Researcher: Which surface does the nanobody cover on this Roseobacteraceae sterol carrier protein?

Modeller: A largely hydrophobic patch formed by two helices, a short strand and adjoining loops. All structures and binding outcomes here are predictions, with nothing measured.

Researcher: The target sequence is: MTKPTLEEMTAEMRKRVGEDSGFGHTVKFNFGDDGVIFIDAKNVPHVVSNEDNDAETIVNIKFGDFCKISDGSKDPTEAFMAGRMTIDGNVDAGWKLGSIIGPDRA

The starting nanobody is: EVQLQASGGGFVQPGGSLRLSCAASGASSRIIATGWFRQAPGKEREFVSAIMLLSEIEHYYADSVKGRFTISRDNSKNTVYLQMNSLRAEDTATYYCAWVIYNPDGKLIKYWGQGTQVTVSS

A model of the two together, with the target as the first chain:
Amino acid sequence: MTKPTLEEMTAEMRKRVGEDSGFGHTVKFNFGDDGVIFIDAKNVPHVVSNEDNDAETIVNIKFGDFCKISDGSKDPTEAFMAGRMTIDGNVDAGWKLGSIIGPDRA
Amino acid sequence: EVQLQASGGGFVQPGGSLRLSCAASGASSRIIATGWFRQAPGKEREFVSAIMLLSEIEHYYADSVKGRFTISRDNSKNTVYLQMNSLRAEDTATYYCAWVIYNPDGKLIKYWGQGTQVTVSS
């Protein structure tokens, strides 16, 4: 019931991404003052960290909304169309990452 | 510069149907998404439906309209449609189309159309 911390969400994303998802891109989730989750899924083994590295694609979203999208209680399409989530860089890669880290993954 | 023209609103009785249209002009860049929002007096604008136009084309609906509304697109006319069936009084609102497009500077920009009024009343 409690909201996850950044560290807890990062561990969850590391689990969902795995060591070799085949995704082939780098993506950074930018939460502003709440920090980042950086995903290097271009290299194997994949790296998920809170380091503020450059990435091919940056997804800008509030941490709370990210958590709700991650647990399935908020629709990412609604957030994107409303402007609460924006994608800089490779928009196809940023959107596709949702299928890898979404609530439907084991 | 992209300009959006929304039309097709009107008065209809409960259970009736309307078809909204939103035509885009001046779009020379890649279209990422197109969709509809609505706003009733005194309420915040709410999401209705969208088509994501990425590597796969995906259609999305707010829960309140699923099964009653259908979003569609005519690529040859740069036009998105909203077929609204089984209309209810709570569907009364001004309906706005929105398009998300790469602008010439390579940034994603959202454009809004003028509203078209839908009134559902017996």

Modeller: Numbering runs sequentially along each chain, with no antibody scheme. Residues we name between 77 and 95 are the target's; the others are the binder's. Each step modifies the reference, our best design so far.

Researcher: M52Q and L108I come first. In CDR2, Met52 touches the target's Thr77, Phe80 and Trp95; in CDR3, Leu108 touches Phe80.

Modeller: Predicted affinity decreases sharply, and no reliable pose emerges. Polar glutamine may suit those aromatic rings poorly, though isoleucine could share the blame.

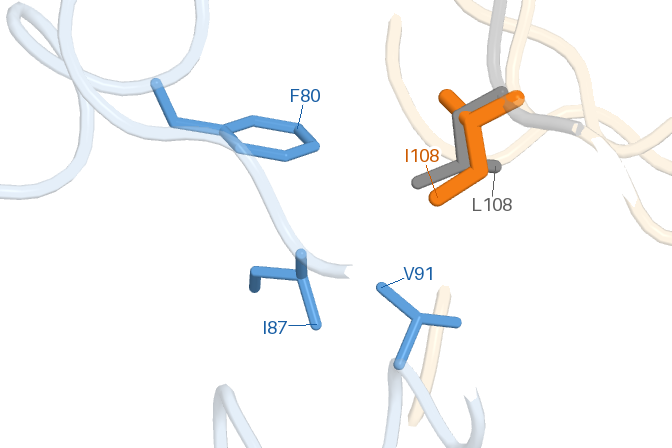
L108I overlaid on the earlier pose near Phe80, Ile87 and Val91, with the old side chain gray, the new orange and target residues blue. Here and below, any dashes link polar atoms that lie close in one sampled model; only those that persist from model to model count as bonds in the text.

Researcher: And G35D with L54E? Gly35 in CDR1 grazes Met81, while Leu54 in CDR2 lies against Val91, Asp92 and Trp95.

Modeller: The variant is far less likely to bind, by the model, and its placement is uncertain. Plausibly, aspartate is costly to bury and glutamate repels Asp92.

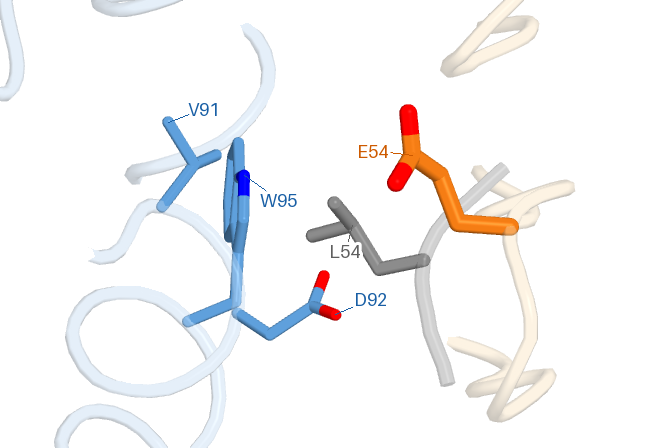
L54E beside Val91, Asp92 and Trp95.

Researcher: L54V shortens that leucine, and A50K replaces a CDR2 alanine resting on Met81.

Modeller: The predicted effect is strongly negative, with no dependable pose. A long, charged lysine probably cannot fit against Met81.

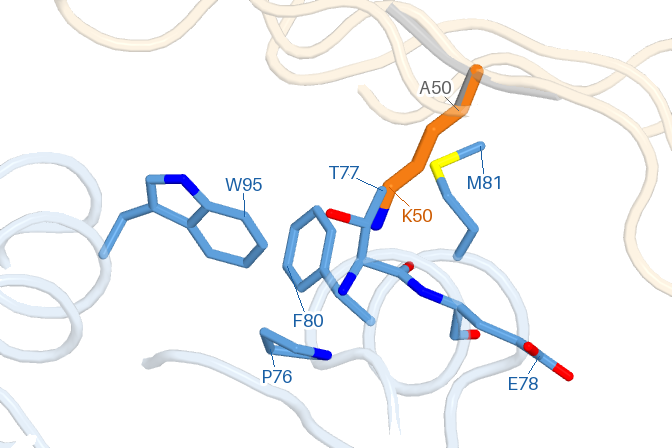
A50K overlaid on the earlier pose near Glu78, Phe80 and Met81.

Researcher: What about T34A and L108T? Thr34 in CDR1 only brushes Met81, and Leu108 meets Phe80.

Modeller: Predicted affinity increases, making this the reference. Ala34 stays marginal. Thr108 touches Phe80, Ile87 and Val91 and hydrogen-bonds to Ile87's backbone, including backbone to backbone. A small hydroxyl-bearing residue seems suited to this strand edge. Lys110 meanwhile trades its hydrogen bonds for packing.

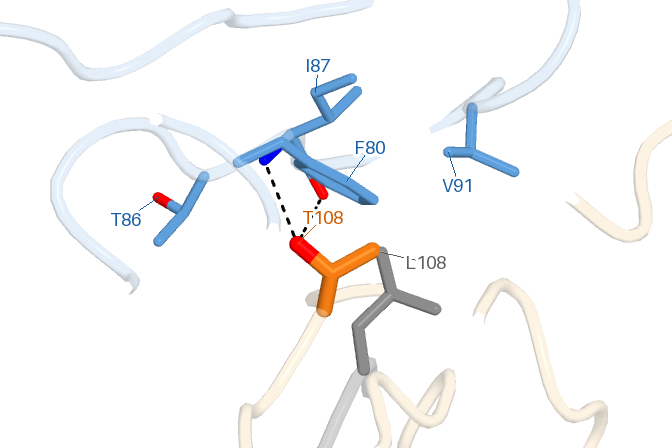
L108T beside Phe80, Ile87 and Val91.

Researcher: Next, M52Y and Y102N. Met52 contacts Phe80 and Trp95; Tyr102 in CDR3 touches Val91 and hydrogen-bonds to Gly89's backbone.

Modeller: The modelled interaction gets much weaker. Tyr52 adds contacts, including a hydrogen bond to Thr77's backbone, but Asn102 loses the Gly89 bond. Asparagine may be too short, or Tyr52 too bulky.

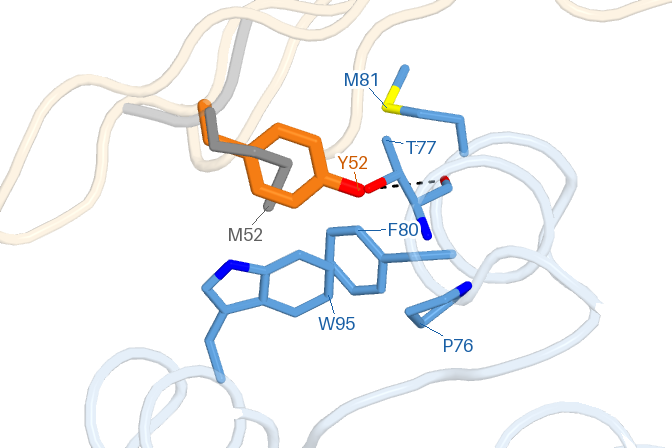
M52Y among Thr77, Phe80, Met81 and Trp95.

Researcher: How do I32V, A34S and M52I fare? Ile32 in CDR1 touches Phe80 and Val91, Ala34 skims Met81, and Met52 meets both aromatics.

Modeller: Predicted affinity is about unchanged, so the reference stays. Val32 loses Val91, Ser34 remains peripheral, and Ile52 keeps both rings, suggesting that another aliphatic residue can serve there.

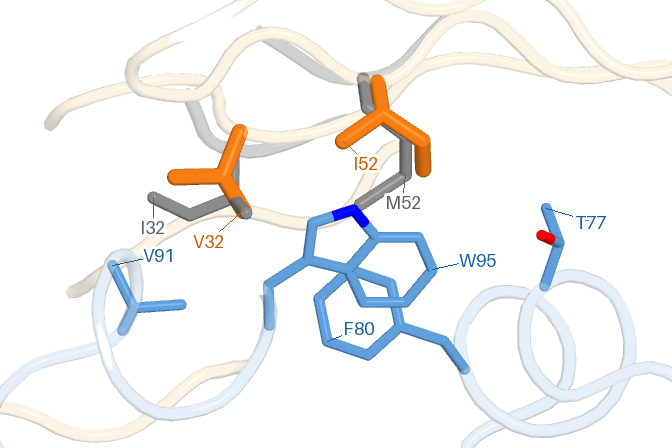
M52I and I32V near Phe80, Val91 and Trp95.

Researcher: Take R30Q, S55Y and K107Q. Arg30 in CDR1 forms a salt bridge with Asp92, as Lys107 in CDR3 does with Asp88. Ser55 in CDR2 hydrogen-bonds to Asp92 through its backbone.

Modeller: This is predicted to diminish binding. Tyr55 keeps the backbone bond, but neutral glutamines forfeit both salt bridges, the likely cost.

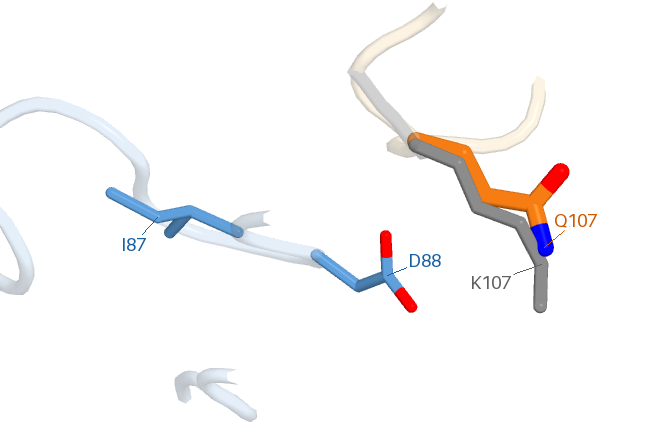
K107Q beside Ile87 and Asp88.

Researcher: Then G35N, V100P and G106H? Gly35 borders Met81. In CDR3, Val100 touches Phe80 and Met81, and Gly106 pairs backbones with Gly89.

Modeller: Predicted affinity decreases steeply, leaving no trustworthy pose. Proline may distort the base of CDR3, or asparagine may crowd position 35.

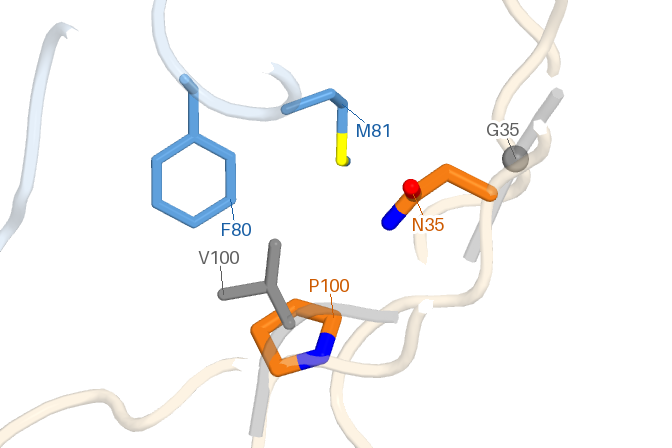
V100P and G35N near Phe80 and Met81.

Researcher: Consider L54K and K110R. Leu54 spans Val91, Asp92 and Trp95; Lys110 in CDR3 lies on Ala82 and Gly83.

Modeller: By the model, binding becomes much less likely. Arg110 hydrogen-bonds to the backbone of Phe80 and Met81, but Lys54 retains only Trp95. Losing leucine's hydrophobic fit may outweigh those bonds.

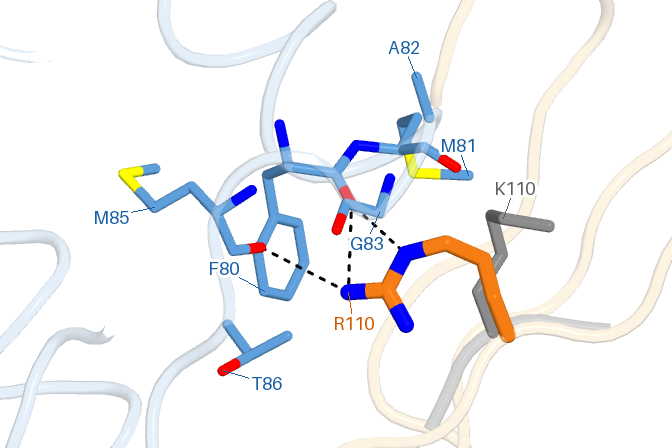
K110R beside Phe80, Met81, Ala82 and Gly83.

Researcher: What of S55N and T108Y, where Ser55 bonds to Asp92 and Thr108 to Ile87?

Modeller: The modelled interaction gets weaker. Asn55 touches Asp92 without the hydrogen bond. Tyr108 keeps one bond to Ile87 but loses the backbone pairing, and both bonds to Gly89 vanish. The ring may displace CDR3.

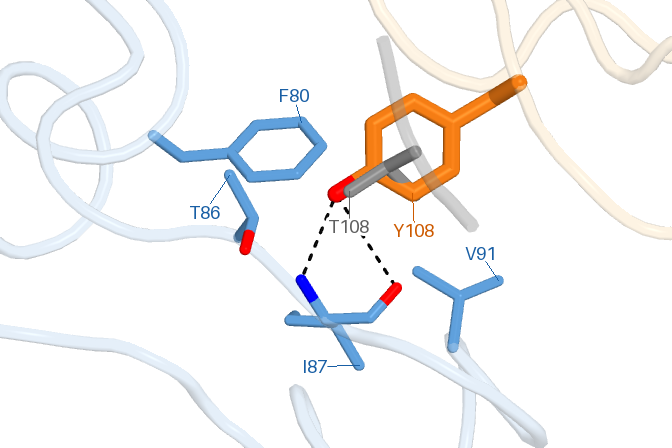
T108Y near Phe80, Ile87 and Val91.

Researcher: Now I32L and K110M. Ile32 contacts Phe80 and Val91, and Lys110 contacts Ala82 and Gly83.

Modeller: The predicted effect is negative. Leu32 keeps both partners, but Met110 hardly reaches the target and Thr108 loses contacts. A shifted CDR3 could be responsible.

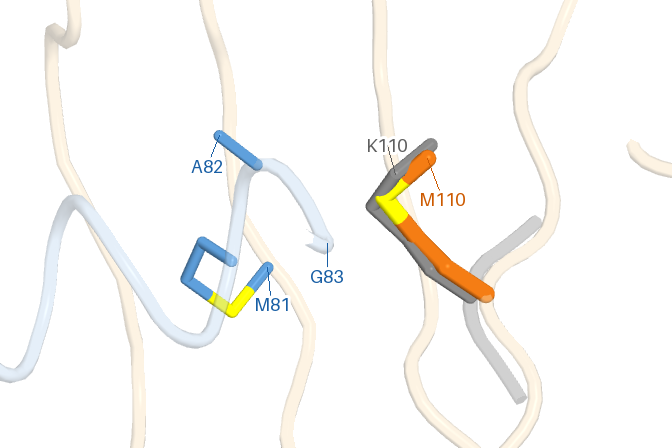
K110M near Met81, Ala82 and Gly83.

Researcher: Y102Q and G106Y both alter residues that hydrogen-bond to Gly89; Tyr102 also touches Val91.

Modeller: Together they are predicted to boost binding, and both carry forward. Both bonds survive, and Tyr106 adds packing against Gly89, which may explain the gain. Glutamine seems to reach where asparagine could not. Thr108 releases Phe80 and Val91 and swaps its Ile87 backbone pairing for a bond to Asp88.

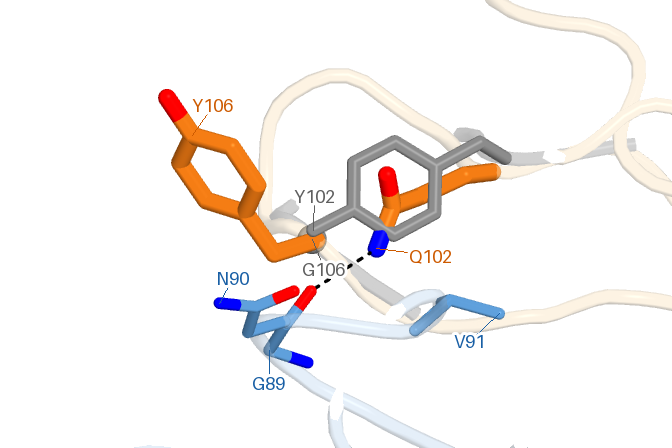
Y102Q and G106Y around Gly89 and Val91.

Researcher: How about A34V and K107N? Ala34 grazes Met81, and Lys107 pairs with Asp88.

Modeller: Predicted affinity decreases. Val34 remains marginal, while Asn107 touches Asp88 without a salt bridge. As with glutamine, the missing charge probably matters.

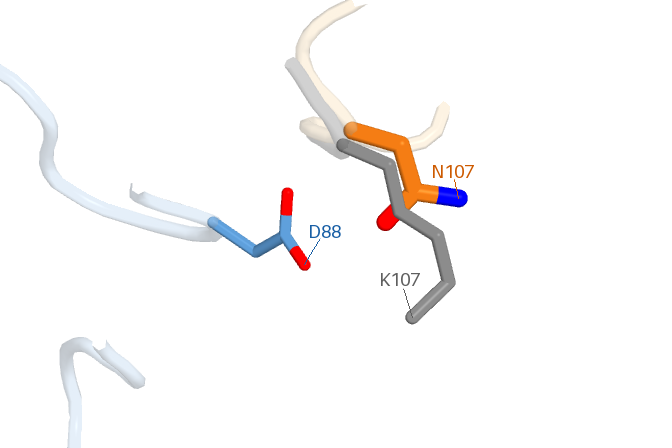
K107N beside Asp88.

Researcher: And S55T with Y106Q? The old residues bond through their backbones to Asp92 and Gly89, respectively.

Modeller: The modelled interaction holds roughly steady, so neither is kept. Thr55 adds a hydrogen bond to Asp92, and Gln106 preserves the Gly89 contacts, so a ring seems dispensable there.

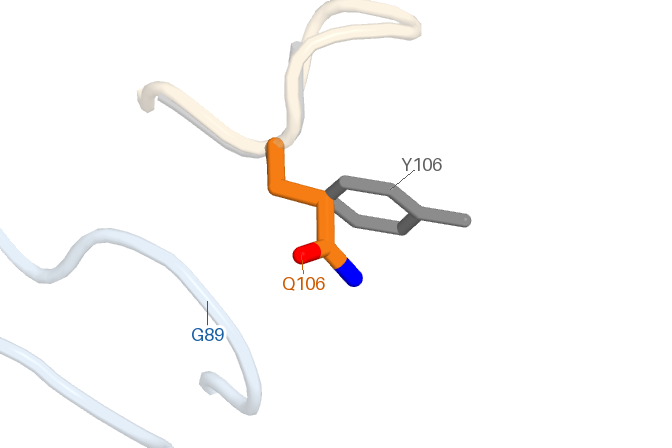
Y106Q beside Gly89.

Researcher: Next are A33M and L54Q. Ala33 in CDR1 rests on Met81, and Leu54 on Asp92 and Trp95.

Modeller: This variant is less likely to bind, by the model. Met33 reaches Thr77, Phe80, Met81 and Trp95, but Gln54 loses Trp95, Met52 loses Phe80, and the hydrogen bonds from Ser55 and Glu58 disappear. Methionine may crowd CDR2 aside.

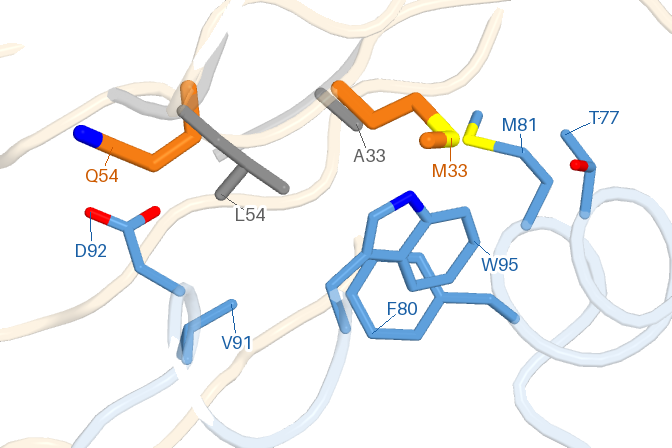
A33M and L54Q near Phe80, Met81, Asp92 and Trp95.

Researcher: What follows from V100I and T108V? Val100 touches Phe80 and Met81; Thr108 bonds to Ile87 and Asp88.

Modeller: They are predicted to diminish binding. Ile100 keeps its partners, but Val108 loses those bonds, and Tyr106 unpairs from Gly89. Valine resembles threonine in shape, which points to the missing hydroxyl.

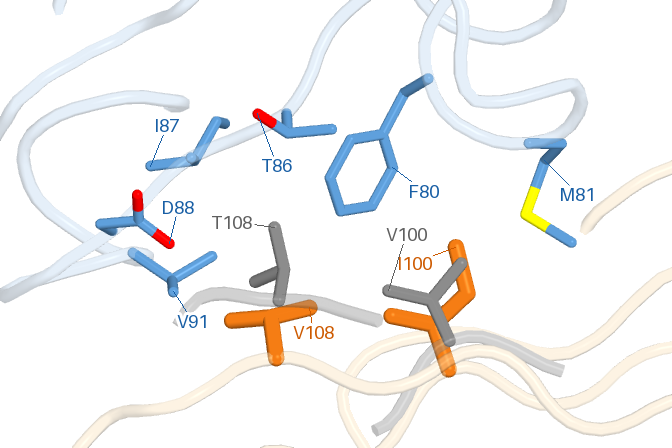
T108V and V100I near Phe80, Met81, Ile87 and Asp88.

Researcher: Y106W and T108L? Tyr106 pairs with Gly89, and Thr108 holds the strand at Ile87 and Asp88.

Modeller: The modelled interaction gets weaker. Leu108 touches Phe80 and Ile87 without hydrogen bonds, Trp106 only skims Gly89, and Gln102's bond and Lys107's salt bridge are lost. Bulk apparently cannot replace this polar network.

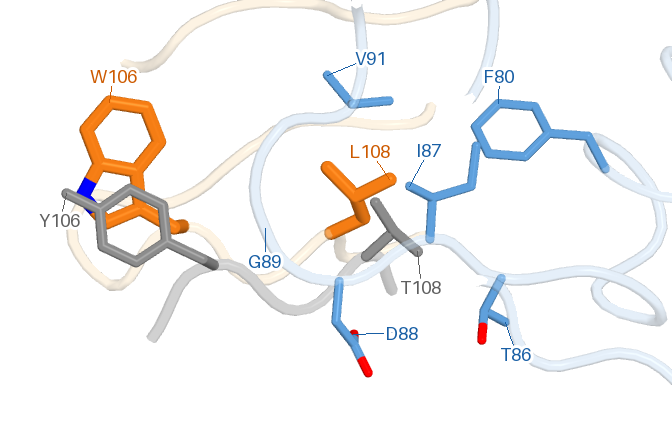
T108L and Y106W near Phe80, Ile87, Asp88 and Gly89.

Researcher: Consider A34S, S55V and K110P. Ala34 brushes Met81, Ser55 bonds to Asp92, and Lys110 touches Ala82 and Gly83.

Modeller: Predicted affinity increases, and all three enter the reference. Ser34 stays peripheral, Val55 keeps the backbone bond and adds packing on Asp92, and Pro110 touches Gly83. Thr108 regains Phe80 and its Ile87 pairing, giving up the Asp88 bond. Proline may steady CDR3, but no change is isolated.

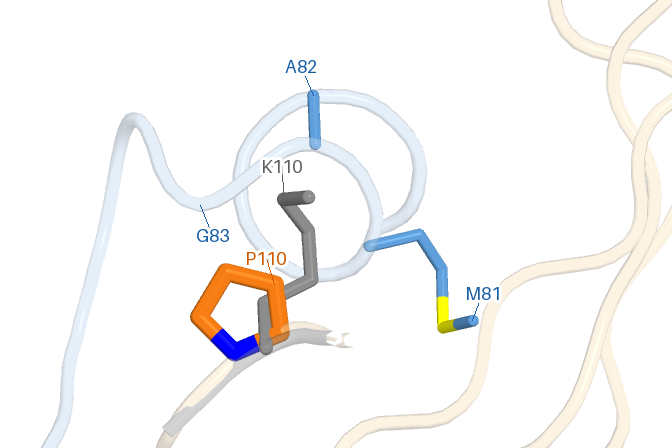
K110P near Met81, Ala82 and Gly83.

Researcher: Which design is best overall?

Modeller: That one, with a confidently modelled interface and predicted binding far above the start. It carries T34S, S55V, Y102Q, G106Y, L108T and K110P: EVQLQASGGGFVQPGGSLRLSCAASGASSRIIASGWFRQAPGKEREFVSAIMLLVEIEHYYADSVKGRFTISRDNSKNTVYLQMNSLRAEDTATYYCAWVIQNPDYKTIPYWGQGTQVTVSS

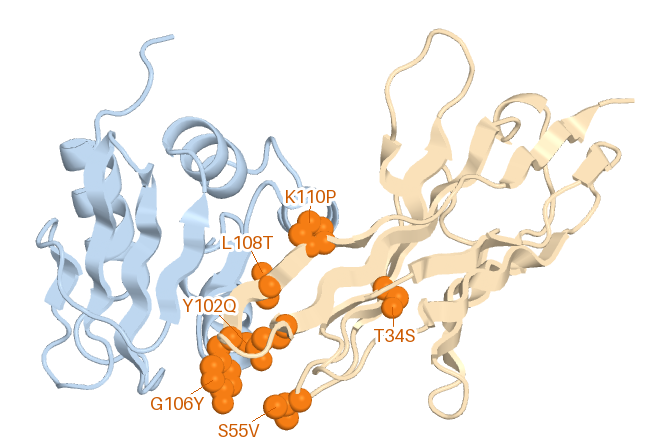
The final complex, with the target pale blue, the binder pale orange and changed side chains as orange spheres.

Researcher: What does this target want from a binder?

Modeller: The predictions favor hydrophobic cover over Phe80, Met81, Val91 and Trp95: Ile32, Leu54, Val100 and methionine or isoleucine at 52, supported by framework Phe37 and Phe47, with small residues at 33, 35 and 50. They favor Arg30 and Lys107 opposite Asp92 and Asp88, and hydrogen bonds from Thr108, Gln102 and the backbone at 106 to the target's backbone at Ile87 and Gly89. Positions 55 and 110 accept compact nonpolar residues.

Since changes always come in groups, individual preferences remain inferences. The predictions argue against charge or bulk beside Met81, polar replacements for Leu54, neutralizing the salt bridges, and bulky or purely hydrophobic residues at 108.